The target is bacterial thioredoxin.

Target sequence: MATELNKTTFKSEIIDAKANALVDFYAPWCGPCRMMGPIIDSLAAKFPNAKIVKVNIDESPEIAEAYNVSVIPTLVFFKGGEAVNTQVGVVAEAELAKQIQEML

Starting binder sequence: GEEEKKKYILGLAKSGGKYYFFAARRKAPKDKKAAKKMMKEIFEKALKNLDKEIEFIEEGVFEENVDEEEYEKSLEEIKKIIQ

Folding the sequences together gives this model.
Amino acid sequence: MATELNKTTFKSEIIDAKANALVDFYAPWCGPCRMMGPIIDSLAAKFPNAKIVKVNIDESPEIAEAYNVSVIPTLVFFKGGEAVNTQVGVVAEAELAKQIQEML
Amino acid sequence: GEEEKKKYILGLAKSGGKYYFFAARRKAPKDKKAAKKMMKEIFEKALKNLDKEIEFIEEGVFEENVDEEEYEKSLEEIKKIIQ
């Protein structure tokens, strides 16, 4: 359910828009990322006013490089279009919900 | 052949009572000891902002053409550890 962004839409929807957002960096081959998918979908439903999106690092390697994403899943929080916090690895829904609430 | 192959790496680490479960894809040396060292360096860099000691529990190196069944078996074993 989370919208996937590419280089163009990441720039317009996150950077130019100076968005507050949670970005899930993933790839299809990533087993641990499959554990995060349902969690991200649940949180998108719980926080409909939060911008929760995903980036496929194989499709958009330049975005992953820009934010130093070296392992996945990596979740990056943006405030005003700027990266402000990073969570590496699978994150429990309760913990991520707490951080999303603080971002809003 | 002579071409370097990218390998899929699964990592499980524990620090401060929390588990960190993640994956990477990298060109890795064929020597298993060197590949394991490279894998630990990748994980340490990814987790460098933690103030607490990192314990590496389960590390895997898989080639791109590895059997999907073997990869999924490794994933299921790791899930049991973190549950």

All structures and binding effects here are computed rather than measured, and they may be mistaken.

## Design 1: Ala23Arg

Ala23, on the binder's second strand, rests against target Pro32 and forms a backbone hydrogen bond with target Ile72. Introduce Ala23Arg and what you get is a decline in predicted binding. The model no longer places the binder with confidence, perhaps because a long, charged side chain cannot fit where alanine's methyl group sits. The starting design remains the incumbent, the best so far.

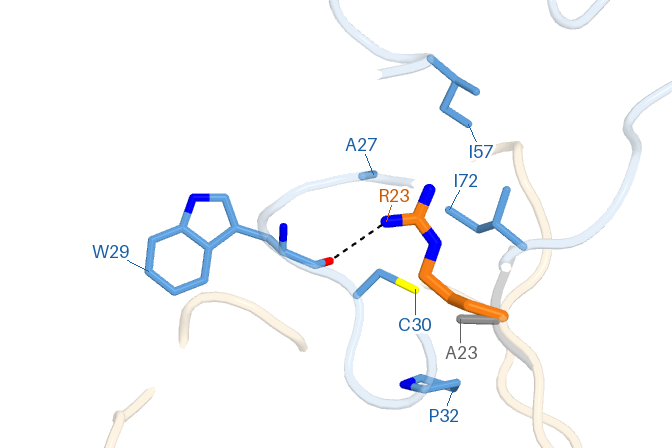
Ala23Arg near target Trp29, Cys30, Pro32 and Ile72, with the old side chain gray, the new one orange and target residues blue. The close-ups each come from a single predicted structure, whose polar contacts are dashed; some don't hold up in repeat predictions, and the text doesn't count them.

## Design 2: Phe21Met

On the same strand, Phe21 touches target Pro32, Met35 and Val90, and its backbone pairs with that of Val90. Predicted binding for the Phe21Met variant is weaker than for the incumbent. No reliable complex emerges. Methionine is also hydrophobic, but its flexible chain probably covers this patch less well than a flat ring.

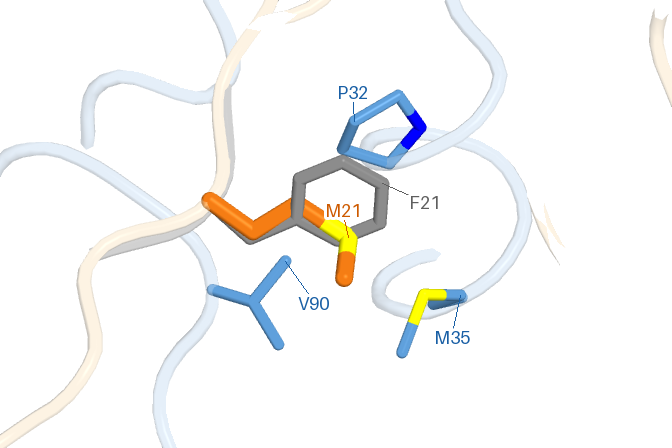
Phe21Met beside target Pro32, Met35 and Val90.

## Design 3: Tyr19Val, Phe22Tyr and Ala23Leu

All three mutations fall on the second strand. Tyr19 has no lasting target contact, Phe22 meets target Val71 and Gly89, and Ala23 meets target Pro32 and Ile72. Together, the changes hurt predicted binding badly. The binder's placement becomes uncertain. Extra bulk at 22 or 23 could crowd the interface, but this design cannot separate the effects.

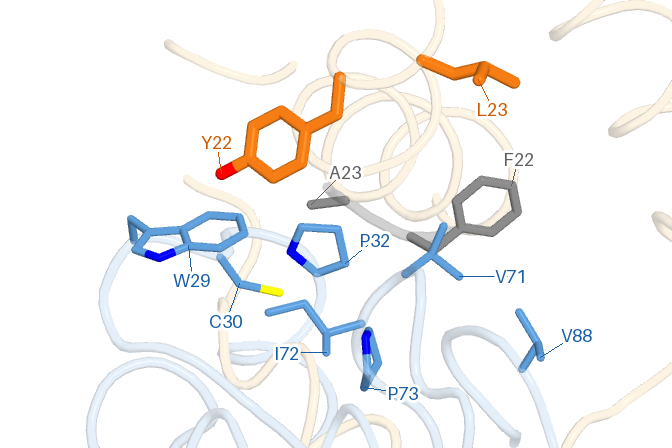
Phe22Tyr and Ala23Leu, overlaid on the earlier design's pose, near target Pro32, Val71 and Ile72.

## Design 4: Arg25His

Further along the strand, Arg25 lies against target Trp29 and forms a salt bridge with target Asp58. Introduce Arg25His and predicted binding falls steeply. There is no dependable pose to inspect, but histidine, shorter and mostly uncharged, seems poorly equipped both to cover the tryptophan and to reach the aspartate.

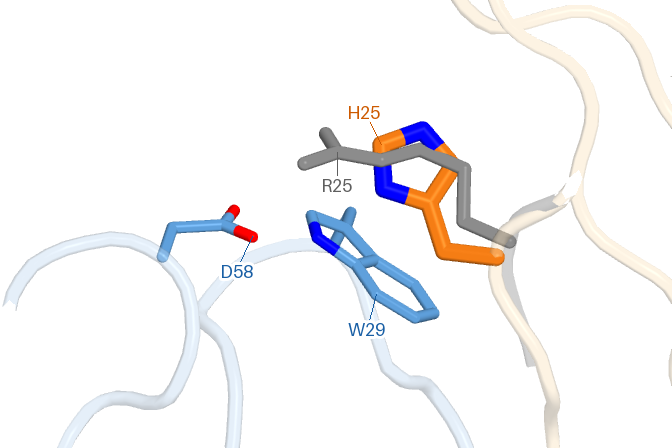
Arg25His with target Trp29 and Asp58.

## Design 5: Lys79Ile

Lys79, on the binder's second helix, leans on target Met35. Computed binding for the Lys79Ile variant seems about level with the incumbent. Isoleucine keeps the contact, suggesting that lysine's hydrocarbon stem already supplies what the methionine needs. The mutation is not carried forward.

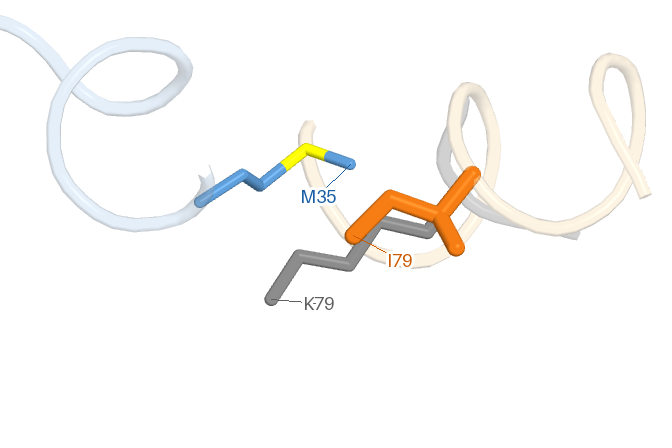
Lys79Ile next to target Met35.

## Design 6: Leu75Gln

One helical turn away, binder Leu75 sits against target Gly31. The Leu75Gln change helps predicted binding. Glutamine hydrogen-bonds to the backbone of Gly31, while binder Tyr71 gives up its own bond to that residue. Glycine leaves its backbone accessible, so a polar partner may suit it better than a greasy one. This design becomes the incumbent.

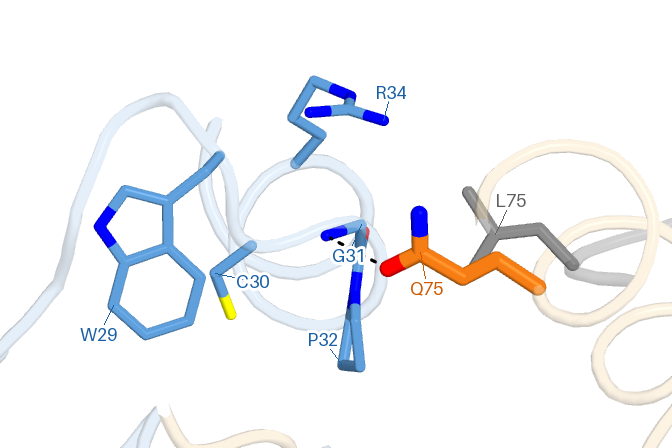
Leu75Gln near target Gly31, Pro32 and Arg34.

## Design 7: Phe62Tyr

Phe62 belongs to the binder's third strand and makes no consistent contact with thioredoxin. Introduce Phe62Tyr and what you get is a large drop in predicted binding. The complex becomes ill-defined, which the interface contacts do not explain. The added hydroxyl might disturb the binder's own fold.

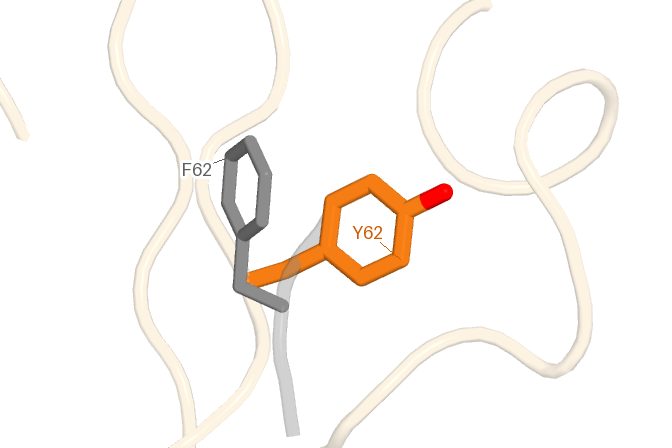
Phe62Tyr, with no target residue close enough to draw.

## Design 8: Phe21Tyr

This mutation adds a hydroxyl to the binder ring that covers target Pro32, Met35 and Val90. Modelled binding for the Phe21Tyr variant is far weaker than for the incumbent. The binder finds no clear position. The patch likely lacks the room or a polar partner for the hydroxyl, and together with the methionine result, this points to a close fit around phenylalanine.

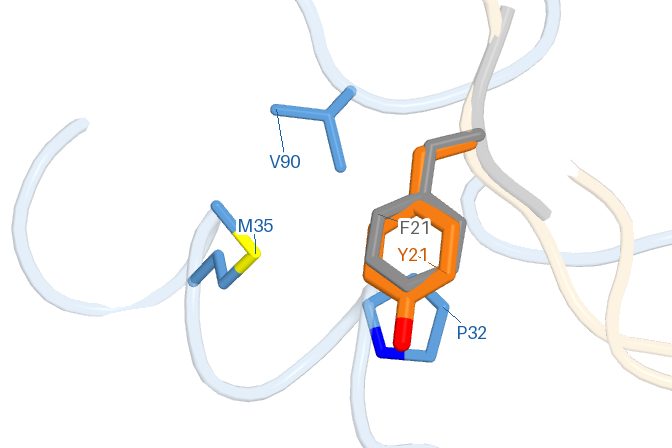
Phe21Tyr among target Pro32, Met35 and Val90.

## Design 9: Leu47Ile

Leu47, on the binder's first helix, touches target Val88. The Leu47Ile change hurts predicted binding severely. Isoleucine still reaches Val88, but contacts shift elsewhere: binder Glu68 replaces Glu72 in the salt bridge to target Arg34, and binder Tyr71 settles against target Gly31, taking over the hydrogen bond from binder Gln75. Branching nearer the backbone may nudge the whole binder, though these swaps do not clearly explain so large a loss.

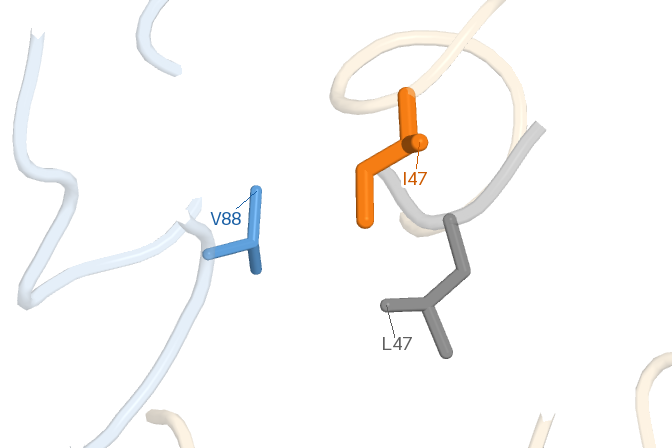
Leu47Ile beside target Val88.

## Design 10: Ala24Thr

Back on the second strand, the incumbent's Ala24 nestles against target Val71. Introduce Ala24Thr and the result is a sharp decline in computed binding. No trustworthy arrangement is found. Threonine's larger, partly polar side chain plausibly keeps the strand from lying close to the target loop.

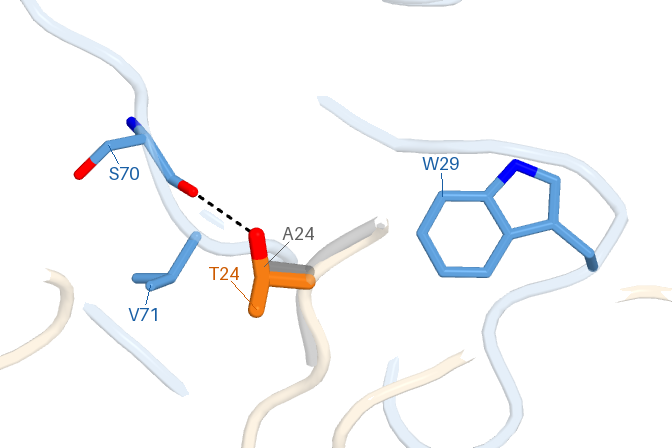
Ala24Thr near target Trp29, Ser70 and Val71.

## Design 11: Phe22Tyr

Binder Phe22, which contacts target Val71 in the incumbent, now changes on its own. Predicted binding strength for the Phe22Tyr variant is much lower than for the incumbent. The docking is uncertain, possibly because burying a hydroxyl against a nonpolar surface is costly. This mutation could account for the loss in design 3, leaving the effect of leucine at 23 unresolved.

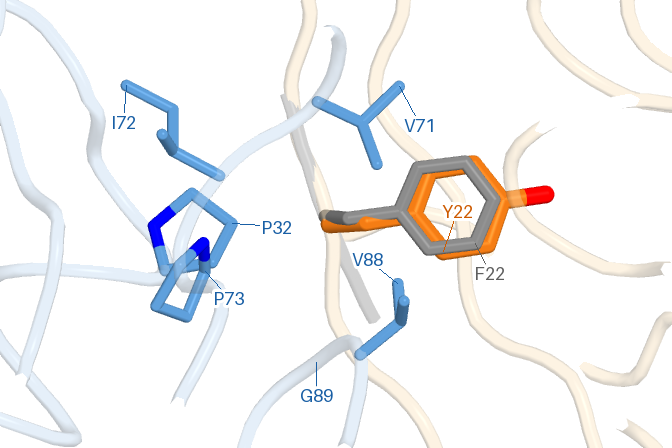
Phe22Tyr with target Val71, Pro73, Val88 and Gly89.

## Design 12: Ala23Val, Lys33Glu and Glu53Asn

Binder Ala23 contacts target Pro32 and Ile72, whereas Lys33 in the binder's first helix and Glu53 in one of its loops have no stable target partners. The combined change helps predicted binding. Val23 keeps alanine's contacts and adds target Trp29 and Cys30, although binder Leu10 loses touch with Pro32. Valine filling a small hollow is a likely explanation, but no variant isolates it. All three mutations enter the new incumbent.

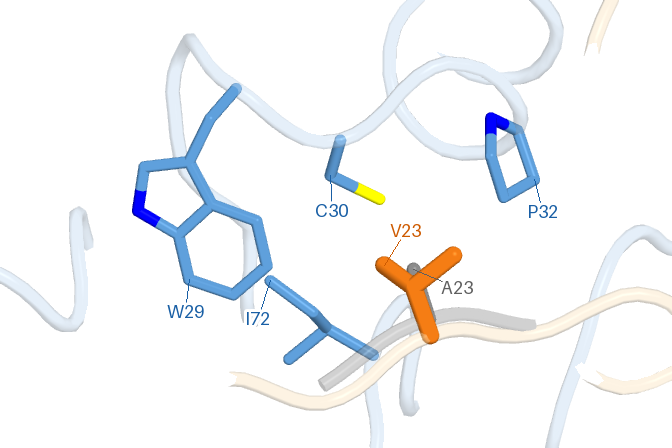
Ala23Val among target Trp29, Cys30, Pro32 and Ile72.

## Design 13: Val23Phe

Binder Val23 now touches target Trp29, Cys30 and Pro32, with its backbone bonded to target Ile72. Introduce Val23Phe and what you get is a major loss of predicted binding. The model cannot settle on a pose. As with arginine, the side chain is probably too big to let the two backbones pair.

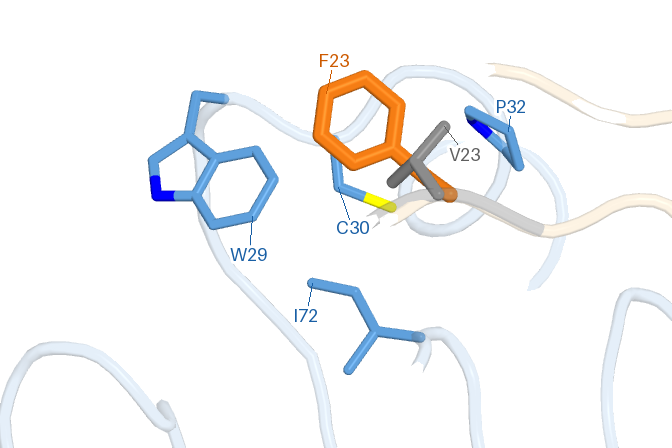
Val23Phe beside target Trp29, Cys30, Pro32 and Ile72.

## Design 14: Glu3Lys, Phe21Tyr and Gln75Lys

In the binder, loop residue Glu3 has no regular target contact, Phe21 covers target Pro32, Met35 and Val90, and Gln75 bonds to target Gly31. Computed binding for this triple variant is far below the incumbent's. Its contacts cannot be read reliably. Phe21Tyr was damaging alone and may be sufficient here, so we learn little about either lysine.

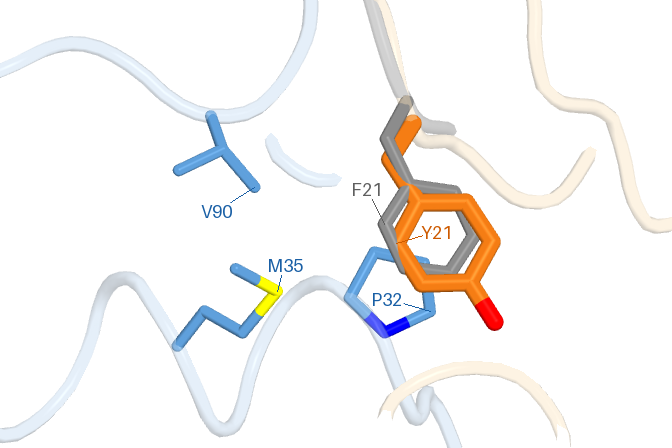
Phe21Tyr next to target Pro32, Met35 and Val90.

## Design 15: Ala35Thr

Ala35 lies in the binder's first helix, without any persistent target contact. The Ala35Thr change helps predicted binding. Threonine makes no such contact either, so the interface offers no explanation, and any benefit is presumably indirect. This design becomes the incumbent.

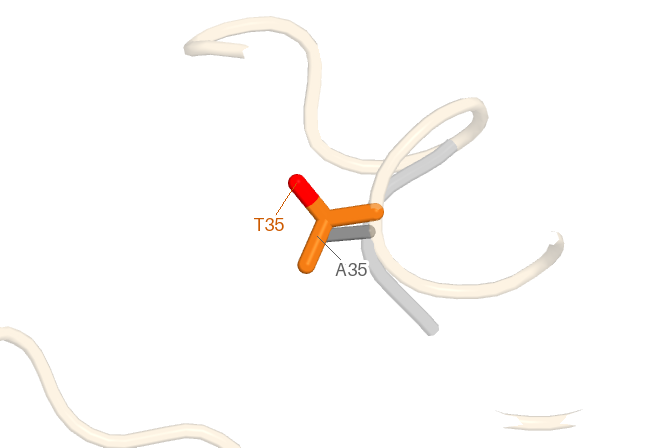
Ala35Thr, with no target residue near enough to show.

## Design 16: Arg25Trp, Lys45Tyr and Glu72Ala

Binder Arg25 engages target Trp29 and Asp58. On the binder's helices, Lys45 touches target Ser70 and Glu72 pairs with target Arg34. Introduce all three mutations and predicted binding drops a long way. No convincing complex remains. Removing the charges behind both salt bridges is a plausible cause, as is the new aromatic bulk, but no single mutation can be blamed. The incumbent stands.

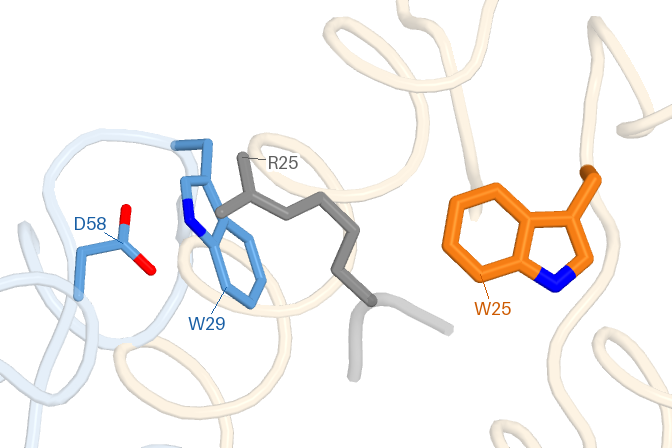
Arg25Trp, overlaid on the earlier design's pose, with target Trp29 and Asp58.

## The resulting binder

The best overall is design 15, which carries Ala23Val, Lys33Glu, Ala35Thr, Glu53Asn and Leu75Gln. It is predicted to bind far better than the starting design, and its interface is modelled with confidence.

Final binder sequence: GEEEKKKYILGLAKSGGKYYFFVARRKAPKDKEATKKMMKEIFEKALKNLDKNIEFIEEGVFEENVDEEEYEKSQEEIKKIIQ

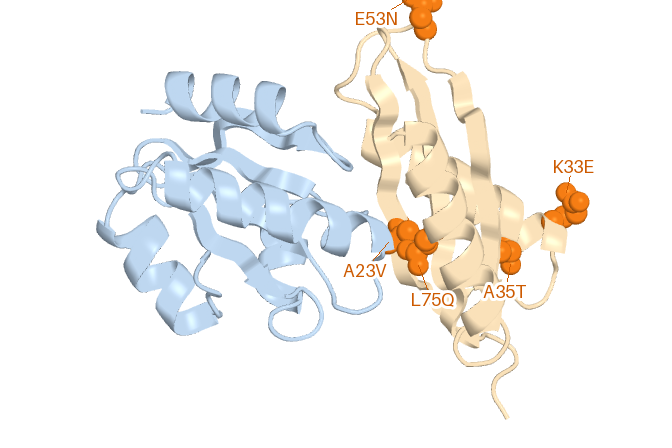
The whole final complex, with the target pale blue, the binder pale orange and side chains that differ from the start as orange spheres.

## What thioredoxin wants from a binder

The predictions favor a binder strand that pairs its backbone with target Ile72 and Val90 and carries closely fitting side chains. That means phenylalanine at 21 for the target's Pro32, Met35 and Val90 patch, and another at 22 for target Val71 and Val88. Small nonpolar residues suit the next positions, with valine at 23 beside target Trp29, Cys30 and Pro32, and alanine at 24. Arginine at 25 supplies both length and charge for target Trp29 and Asp58.

Around this strand, the models prefer glutamine to leucine at binder position 75, facing the backbone of target Gly31, and leucine to isoleucine at 47. Position 79 accepts either lysine or isoleucine. The final complex also has salt bridges from binder Glu72 to target Arg34 and from binder Lys18 to target Glu95, though neither is tested alone.

The predictions argue against tyrosine at binder positions 21 or 22, methionine at 21, very large residues at 23, threonine at 24 and histidine at 25. Substitutions that look conservative can be costly even away from the interface, as Phe62Tyr suggests.